# Reshaping a nanobody against a DUF1858 protein

Our target is a DUF1858 domain-containing protein from Bacillota: MAFSLDSKVKDILKNPEAAAVLDKYSPDASKNPQMKLVGGLTLRKLASFPQSAFLKPHLEELEKELQAIE

Our starting binder is a nanobody: QWQLVESGGGLVQAGGSLRLSCTASGFTVSSYDMGWYRQTAGNEREWVAFILRDGTTYYADSVKGRFTISRDNAKNTVYLQMNSLKPEDTAVYYCATINLGGRSLAGWTFYWGQGTPVTVSS

Structure prediction before any mutation:
């Protein structure tokens, strides 16, 4: 498995397939250059921020899609 | 107007300590997720530490165990205690509010202070 919730945001954003998974749950996330500034966080930690808590109900499905990337 | 003012930077020998302060005006620091970033010439800003409004803290791997972020709500101030300093920690340190863009990652943005320079000599 190439990606999981414990992958760093920067690594997800560098891979077009992983970035597309993230964009499914938050449209245009990969187009925001400010996302590089949180690139050192894992996706799990990013989801712990109050303003990104909208991701929490989707984390199980999001991880399944990330793990399916080879 | 919102303002973040960093202070406490300076010259320090390797192995030494500094405490940086970030005092806010125009808003209450406990109502926002706050953080420290640092920047060297020619490079992008690097995150150092976050403190979320609920008190949860996160640290970059390069500073974990050496740096501590904290908050004093009575003084409306966020601190970065930096111990066991290395020459690689030399940078301008910035305080920021984090994720001002609401409930979308596309809208994530940051509000920045002016920075305080830190030089760690060998």
């Amino acid at each position: 498995m190439a990606f999981s919730l414990d992958s760093k945001v920067k690594d997800i954003l560098k891979n077009p397939e992983a970035a597309a998974v993230l964009d499914k749950y938050s449209p245009d996330a990969s187009k925001n250059p400010q996302m590089k500034l949180v690139g050192g966080l894992t996706l799990r930690k990013l989801a712990s921020f109050p303003q990104s808590a909208f991701l929490k109900p989707h984390l199980e499905e999001l991880e399944k899609e990330l793990q399916a990337i080879e | 107007q919102w303002q973040l003012v960093e202070s406490g930077g300076g010259l320090v020998q390797a192995g030494g300590s500094l405490r940086l302060s970030c005092t806010a005006s125009g808003f209450t620091v406990s109502s926002y997720d706050m953080g420290w970033y640092r920047q060297t010439a020619g490079n992008e800003r690097e995150w150092v530490a976050f403190i979320l409004r609920d008190g949860t803290t996160y640290y970059a791997d390069s500073v974990k165990g050496r740096f501590t972020i904290s908050r004093d709500n009575a003084k409306n101030t966020v601190y970065l205690q930096m111990n066991s300093l290395k020459p690689e920690d030399t940078a301008v340190y910035y305080c920021a509010t984090i994720n001002l863009g609401g409930r979308s990652l596309a809208g994530w943005t940051f509000y920045w202070g002016q920075g305080t320079p830190v030089t760690v000599s060998s």

Let's look at the site, numbering each chain sequentially rather than by an antibody scheme. The binder's CDR2 and nearby framework cover a hydrophobic patch formed by target L37, L41 and F49. CDR3 shares that patch, reaches toward target L22, M35 and L46, and makes backbone hydrogen bonds to target S26 and N32.

Every structure and outcome here is predicted, and none is measured. We compare each mutant with the parent sequence, meaning the best design so far.

## 1. D33W+F50V+L52M

Carrying D33W+F50V+L52M, the modelled complex appears far less stable than the parent's. All three original side chains rest against target F49, and the mutant has no reliable placement. Redistributing bulk around that ring probably spoils the fit.

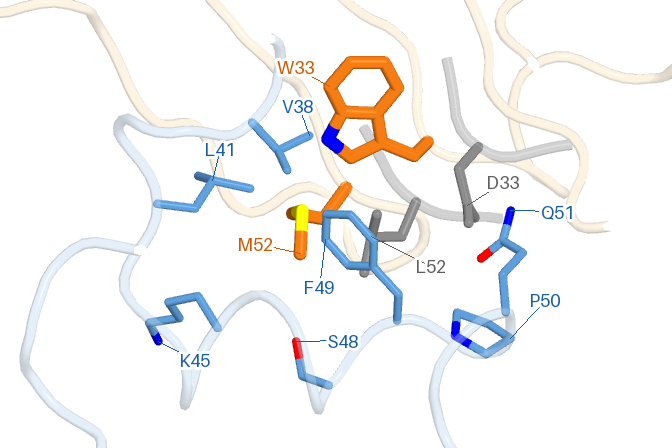
D33W and L52M near target F49 and P50, with old side chains gray, new ones orange and target residues blue. In every panel, a dashed line is a polar contact in that particular model; only those that persist from model to model count as bonds in the text.

## 2. W108S+F110V

For W108S+F110V, we compute much weaker binding. Binder W108 covers target V38, L46 and F49, while binder F110 meets target Q34 and L37. The mutant's position is uncertain, but shrinking both rings plausibly removes too much hydrophobic surface.

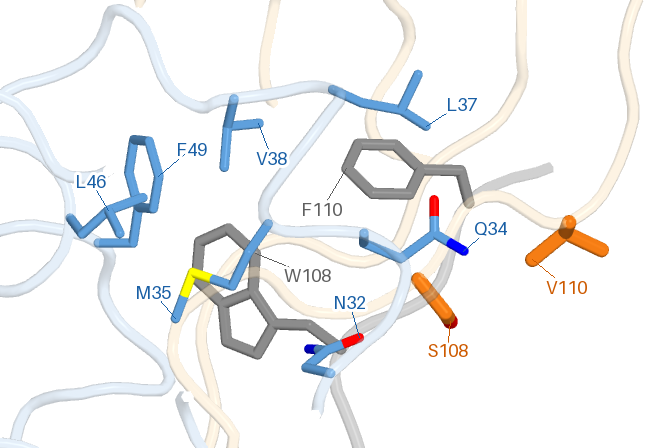
W108S and F110V beside target L37, V38, L46 and F49.

## 3. S104W+L105I

The S104W+L105I mutant's predicted affinity falls sharply. Binder S104 only grazes the surface, but its neighbour L105 sits in a pocket lined by target L22, S26, A29, M35 and L46. Without a trustworthy structure, we can suspect either tryptophan's bulk or isoleucine's branching near the backbone.

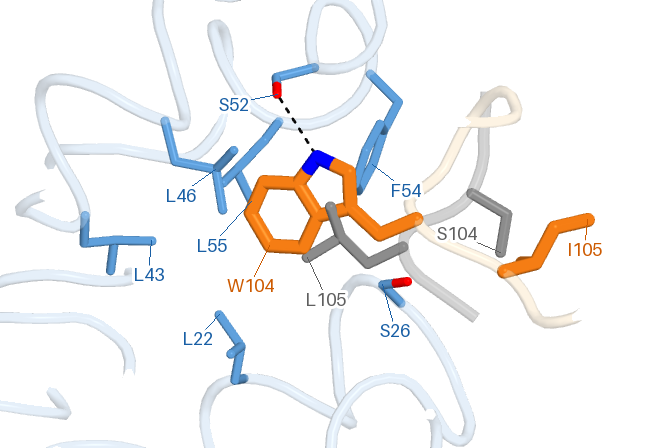
S104W and L105I among target L22, S26, L46 and F54.

## 4. F50M+I98L+L105V

F50M+I98L+L105V leaves us a much weaker predicted binder. Binder F50 and I98 originally flank target F49, and valine at 105 would reach less deeply into the pocket. No clear arrangement emerges, although every replacement is hydrophobic, which suggests that shape matters too.

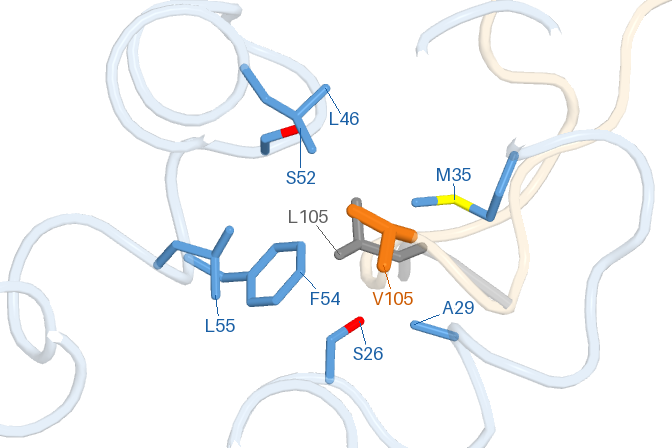
L105V facing target A29, M35 and L46.

## 5. G102S+F110Y

We change the binder by G102S+F110Y, and predicted binding suffers badly. Position 102 still skims target Q51. The tyrosine keeps contact with target Q34 and L37, even adding a hydrogen bond to the Q34 backbone. These contacts don't explain the loss.

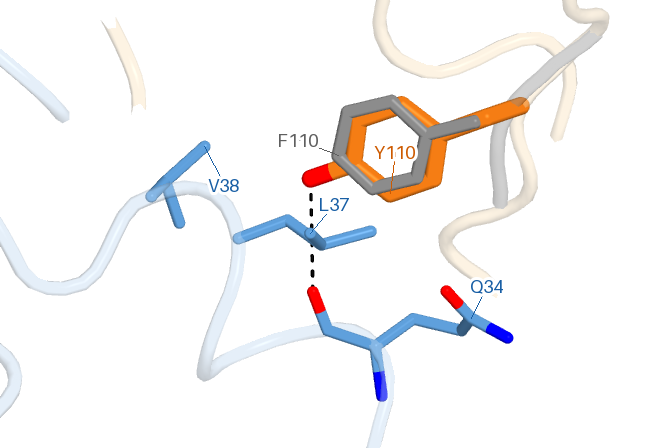
F110Y next to target Q34, L37 and V38.

## 6. Y58N+R103W+A106T

With Y58N+R103W+A106T, the computed complex looks far less stable. Binder Y58 lies against target L41, K45 and F49 and hydrogen-bonds to S48; asparagine merely brushes K45. Binder 103 stays peripheral and 106 stays against target D28, but binder 106 and 108 both lose backbone bonds to target N32. Either region could be responsible.

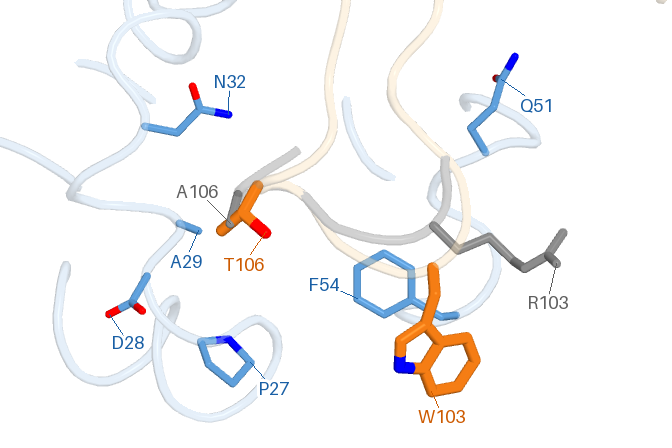
A106T and R103W near target D28, N32 and F54.

## 7. G102T+R103V

For G102T+R103V, computed binding is essentially unaltered, and we keep the parent sequence. Threonine makes no lasting contact, and valine grazes target Q51 and F54 as arginine does. This stretch of CDR3 seems tolerant, perhaps because it hardly engages the target.

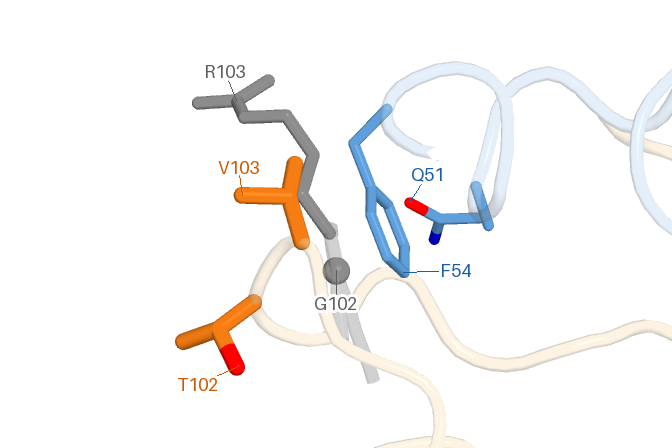
G102T and R103V beside target Q51 and F54.

## 8. R53P+Y58G

The R53P+Y58G mutant's expected affinity drops steeply. Binder R53 normally leans on target P50, and glycine removes the entire side chain at 58. Proline may also distort CDR2, though the mutant's placement is too uncertain to tell.

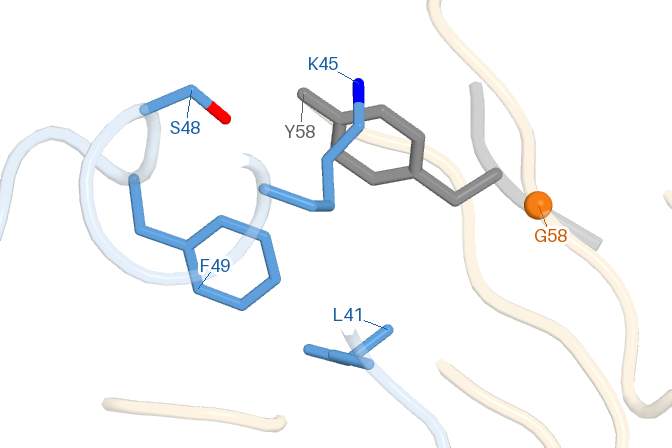
Y58G opposite target L41, K45, S48 and F49.

## 9. Y58Q+W108K

Y58Q+W108K makes the nanobody a far weaker binder in the prediction. Both original rings touch target F49, and no dependable complex emerges with their polar replacements. Lysine's charge probably suits the hydrophobic surface around target V38 and L46 poorly.

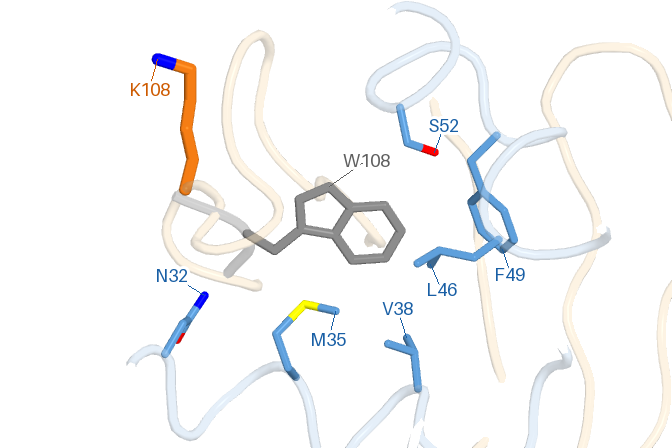
W108K laid onto the parent's pose, near target V38, L46 and F49.

## 10. F50Y+F110L

We apply F50Y+F110L, and severe impairment of predicted binding follows. Binder F50 meets target L41 and F49, where a hydroxyl may be awkward to bury, and leucine removes the flat ring against target Q34 and L37. The geometry is unresolved, so both remain suspects.

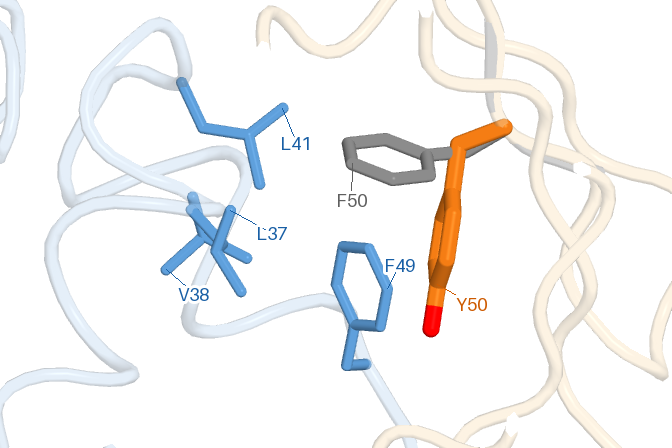
F50Y superimposed on the parent's pose, beside target L41 and F49.

## 11. G101P+R103G

Carrying G101P+R103G, the modelled complex appears more stable, and this becomes our parent sequence. Position 101 still has no persistent contact, and 103 still skims target Q51 and F54. Elsewhere, binder L105 gains target F54, while binder N99 lets go of target Q51. Rigid proline and flexible glycine may together settle the loop into a better shape.

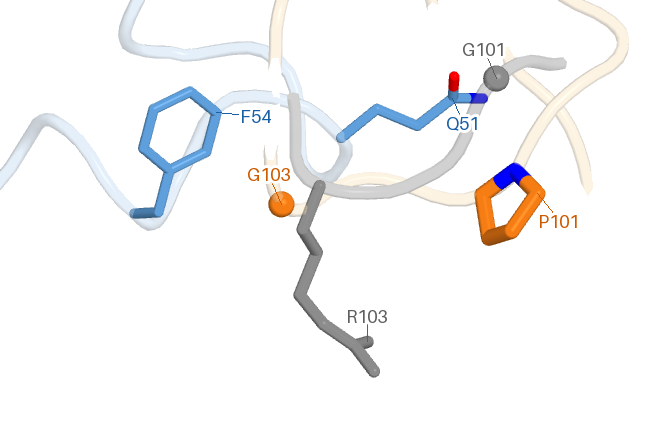
G101P and R103G near target Q51 and F54.

## 12. L52Y+S104F+L105Q

For L52Y+S104F+L105Q, we compute much weaker binding. The mutant cannot be placed reliably, but glutamine would put a polar amide into leucine's largely hydrophobic pocket. The new rings could also crowd target F49, from position 52, and target P27, from 104.

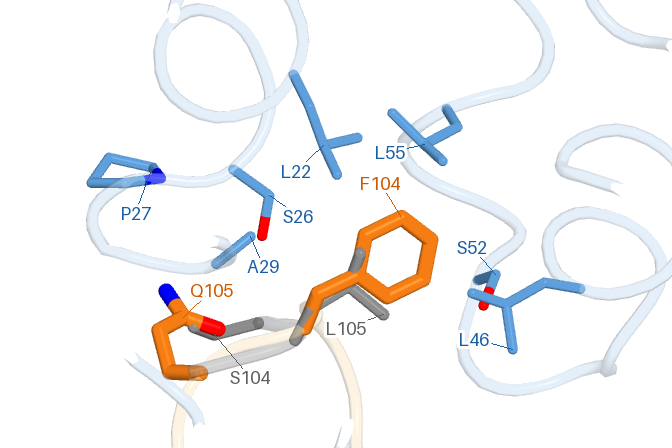
L105Q and S104F among target L22, S26, P27 and L46.

## 13. L52T+A106D

The L52T+A106D mutant's predicted affinity decreases greatly. Binder A106 rests on target D28, so aspartate would bring like charges together, and threonine offers target F49 less hydrophobic surface than leucine. Both are inferences from the parent, since the mutant's structure is uncertain.

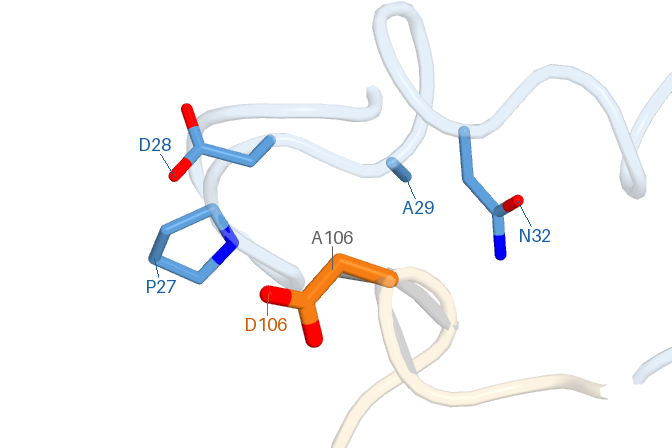
A106D beside target D28 and N32.

## 14. F50R+S104K

F50R+S104K leaves a far weaker predicted binder. In this parent, binder F50 nestles among target V38, L41 and F49, probably a costly place to bury a charge. The lysine replaces a lightly touching serine, and without a credible complex its role is unclear.

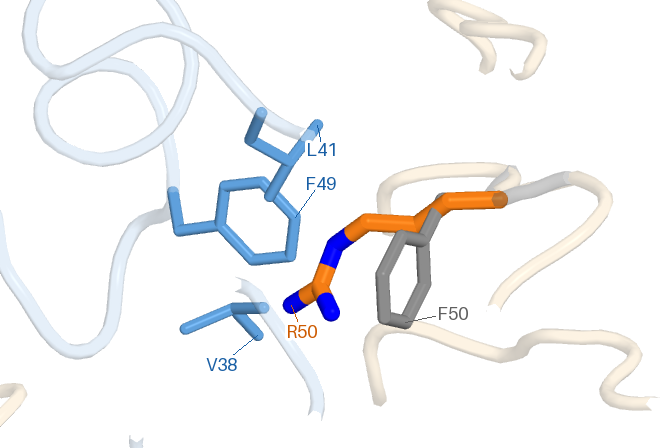
F50R laid onto the parent's pose, among target V38, L41 and F49.

## 15. N99T+L105F

We introduce N99T+L105F, and predicted binding improves, so both changes join the parent sequence. Phenylalanine keeps leucine's contacts and backbone bonds and also reaches target S52 and L55, though binder W108 slips off target V38. Position 99 has no stable contact before or after. A fuller pocket is the likely explanation, but neither change is tested alone.

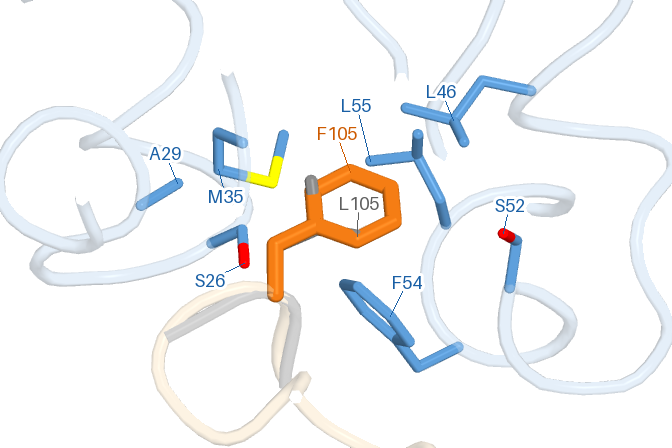
L105F among target M35, L46, S52, F54 and L55.

## 16. F50L+G107E

With F50L+G107E, the computed complex appears much less stable. Leucine keeps target F49 but loses V38 and L41, and binder D33, W47 and Y58 also shed contacts, despite CDR3 gains at target Q51. Glutamate, like glycine, only brushes target N32. The ring at 50 may support its neighbours' packing.

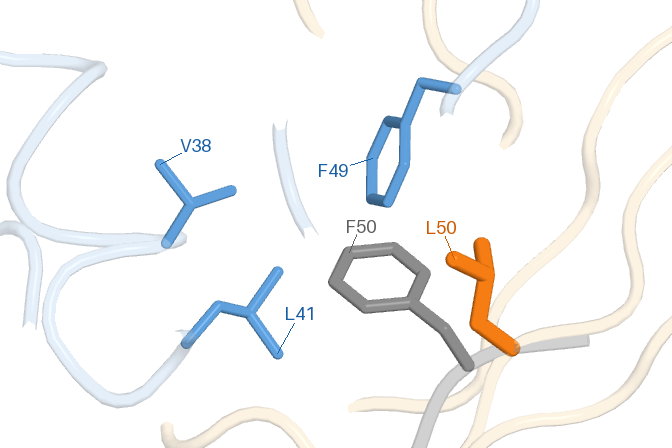
F50L facing target V38, L41 and F49.

## 17. Y58A+L100I

For Y58A+L100I, computed binding is far weaker. Alanine gives up tyrosine's packing and its hydrogen bond to target S48. Isoleucine at 100 sits more firmly against target Q51, but apparently cannot compensate.

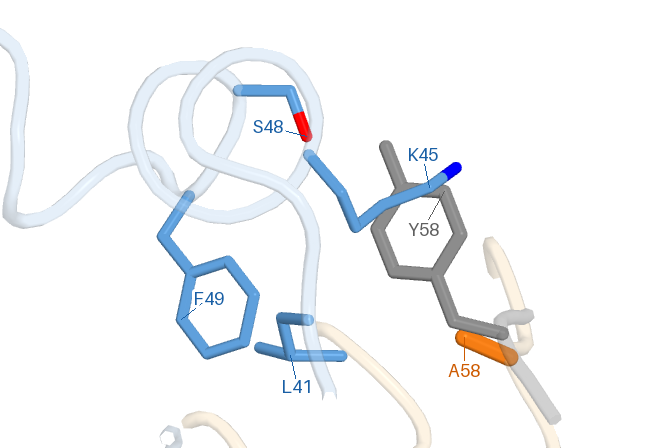
Y58A opposite target L41, K45, S48 and F49.

## 18. I98Y+F110T

The I98Y+F110T mutant's expected affinity falls a long way. Tyrosine retains target F49 and Q51, while threonine keeps target L37 and trades packing against Q34 for a hydrogen bond. Despite some gains nearby, binder D33 and W108 both lose target F49, which may be part of the cost.

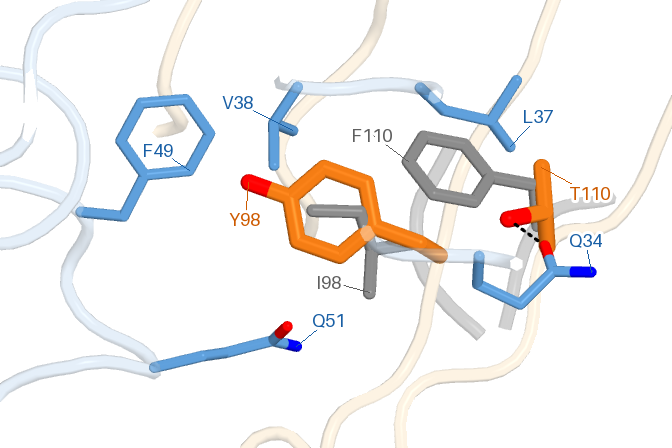
F110T and I98Y near target Q34, L37, F49 and Q51.

## 19. D54N+L100I+W108I

D54N+L100I+W108I gives us a stronger predicted binder, and we keep all three changes. Binder I108 loses tryptophan's packing but preserves the backbone bond to target N32. Binder I100 now presses against target F49 and Q51, bonding to Q51 through its backbone, and binder S104 gains hydrogen bonds to target S26 and the P27 backbone. Position 54 stays off the interface. Perhaps the smaller residue at 108 lets CDR3 reseat, though we can't divide the credit.

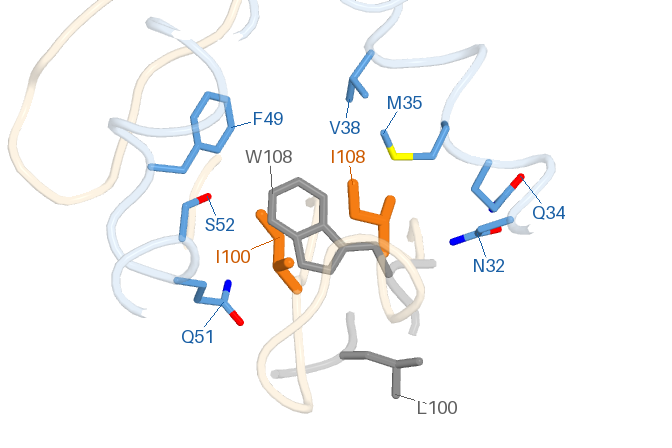
W108I and L100I near target N32, F49 and Q51.

## What this target wants

That last mutant is our best design, predicted to bind far better than the start. It carries D54N+N99T+L100I+G101P+R103G+L105F+W108I.

Here is its sequence: QWQLVESGGGLVQAGGSLRLSCTASGFTVSSYDMGWYRQTAGNEREWVAFILRNGTTYYADSVKGRFTISRDNAKNTVYLQMNSLKPEDTAVYYCATITIPGGSFAGITFYWGQGTPVTVSS

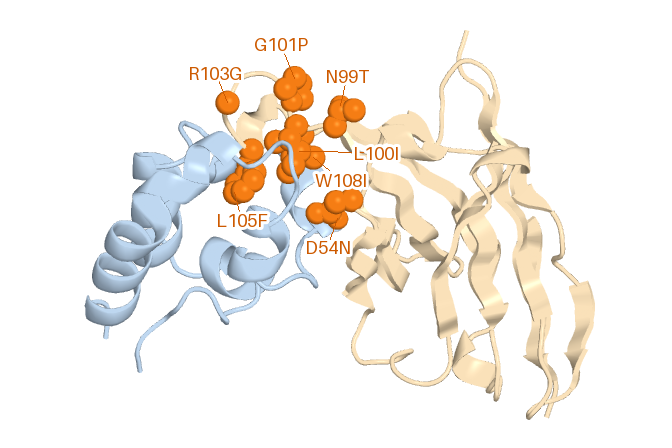
The final complex, with the target pale blue, the binder pale orange and side chains that differ from the start as orange spheres.

So what do the predictions favor? First, a large hydrophobic side chain at binder 105, where phenylalanine fills the pocket around target L22, M35, L46 and L55. Backbone hydrogen bonds from binder 105, 106 and 108 hold the loop against target N32, and a small serine at 104 bonds to target S26.

Second, they favor close packing around target L41 and F49, with the binder's aromatic F50 and Y58 supported by aliphatic L52, I98 and I100. Binder Y37, F110 and W112 cover target L37, while binder E44 and D61 form salt bridges with target K36 and K8, respectively. There is room to vary binder 99 through 103, and 108 can be isoleucine in suitable company.

They disfavor mutants that replace binder F50, Y58 or F110, put polar or charged groups against the hydrophobic surfaces, or place an acid beside target D28. Every mutant combines changes, so treat each single-position preference as an inference.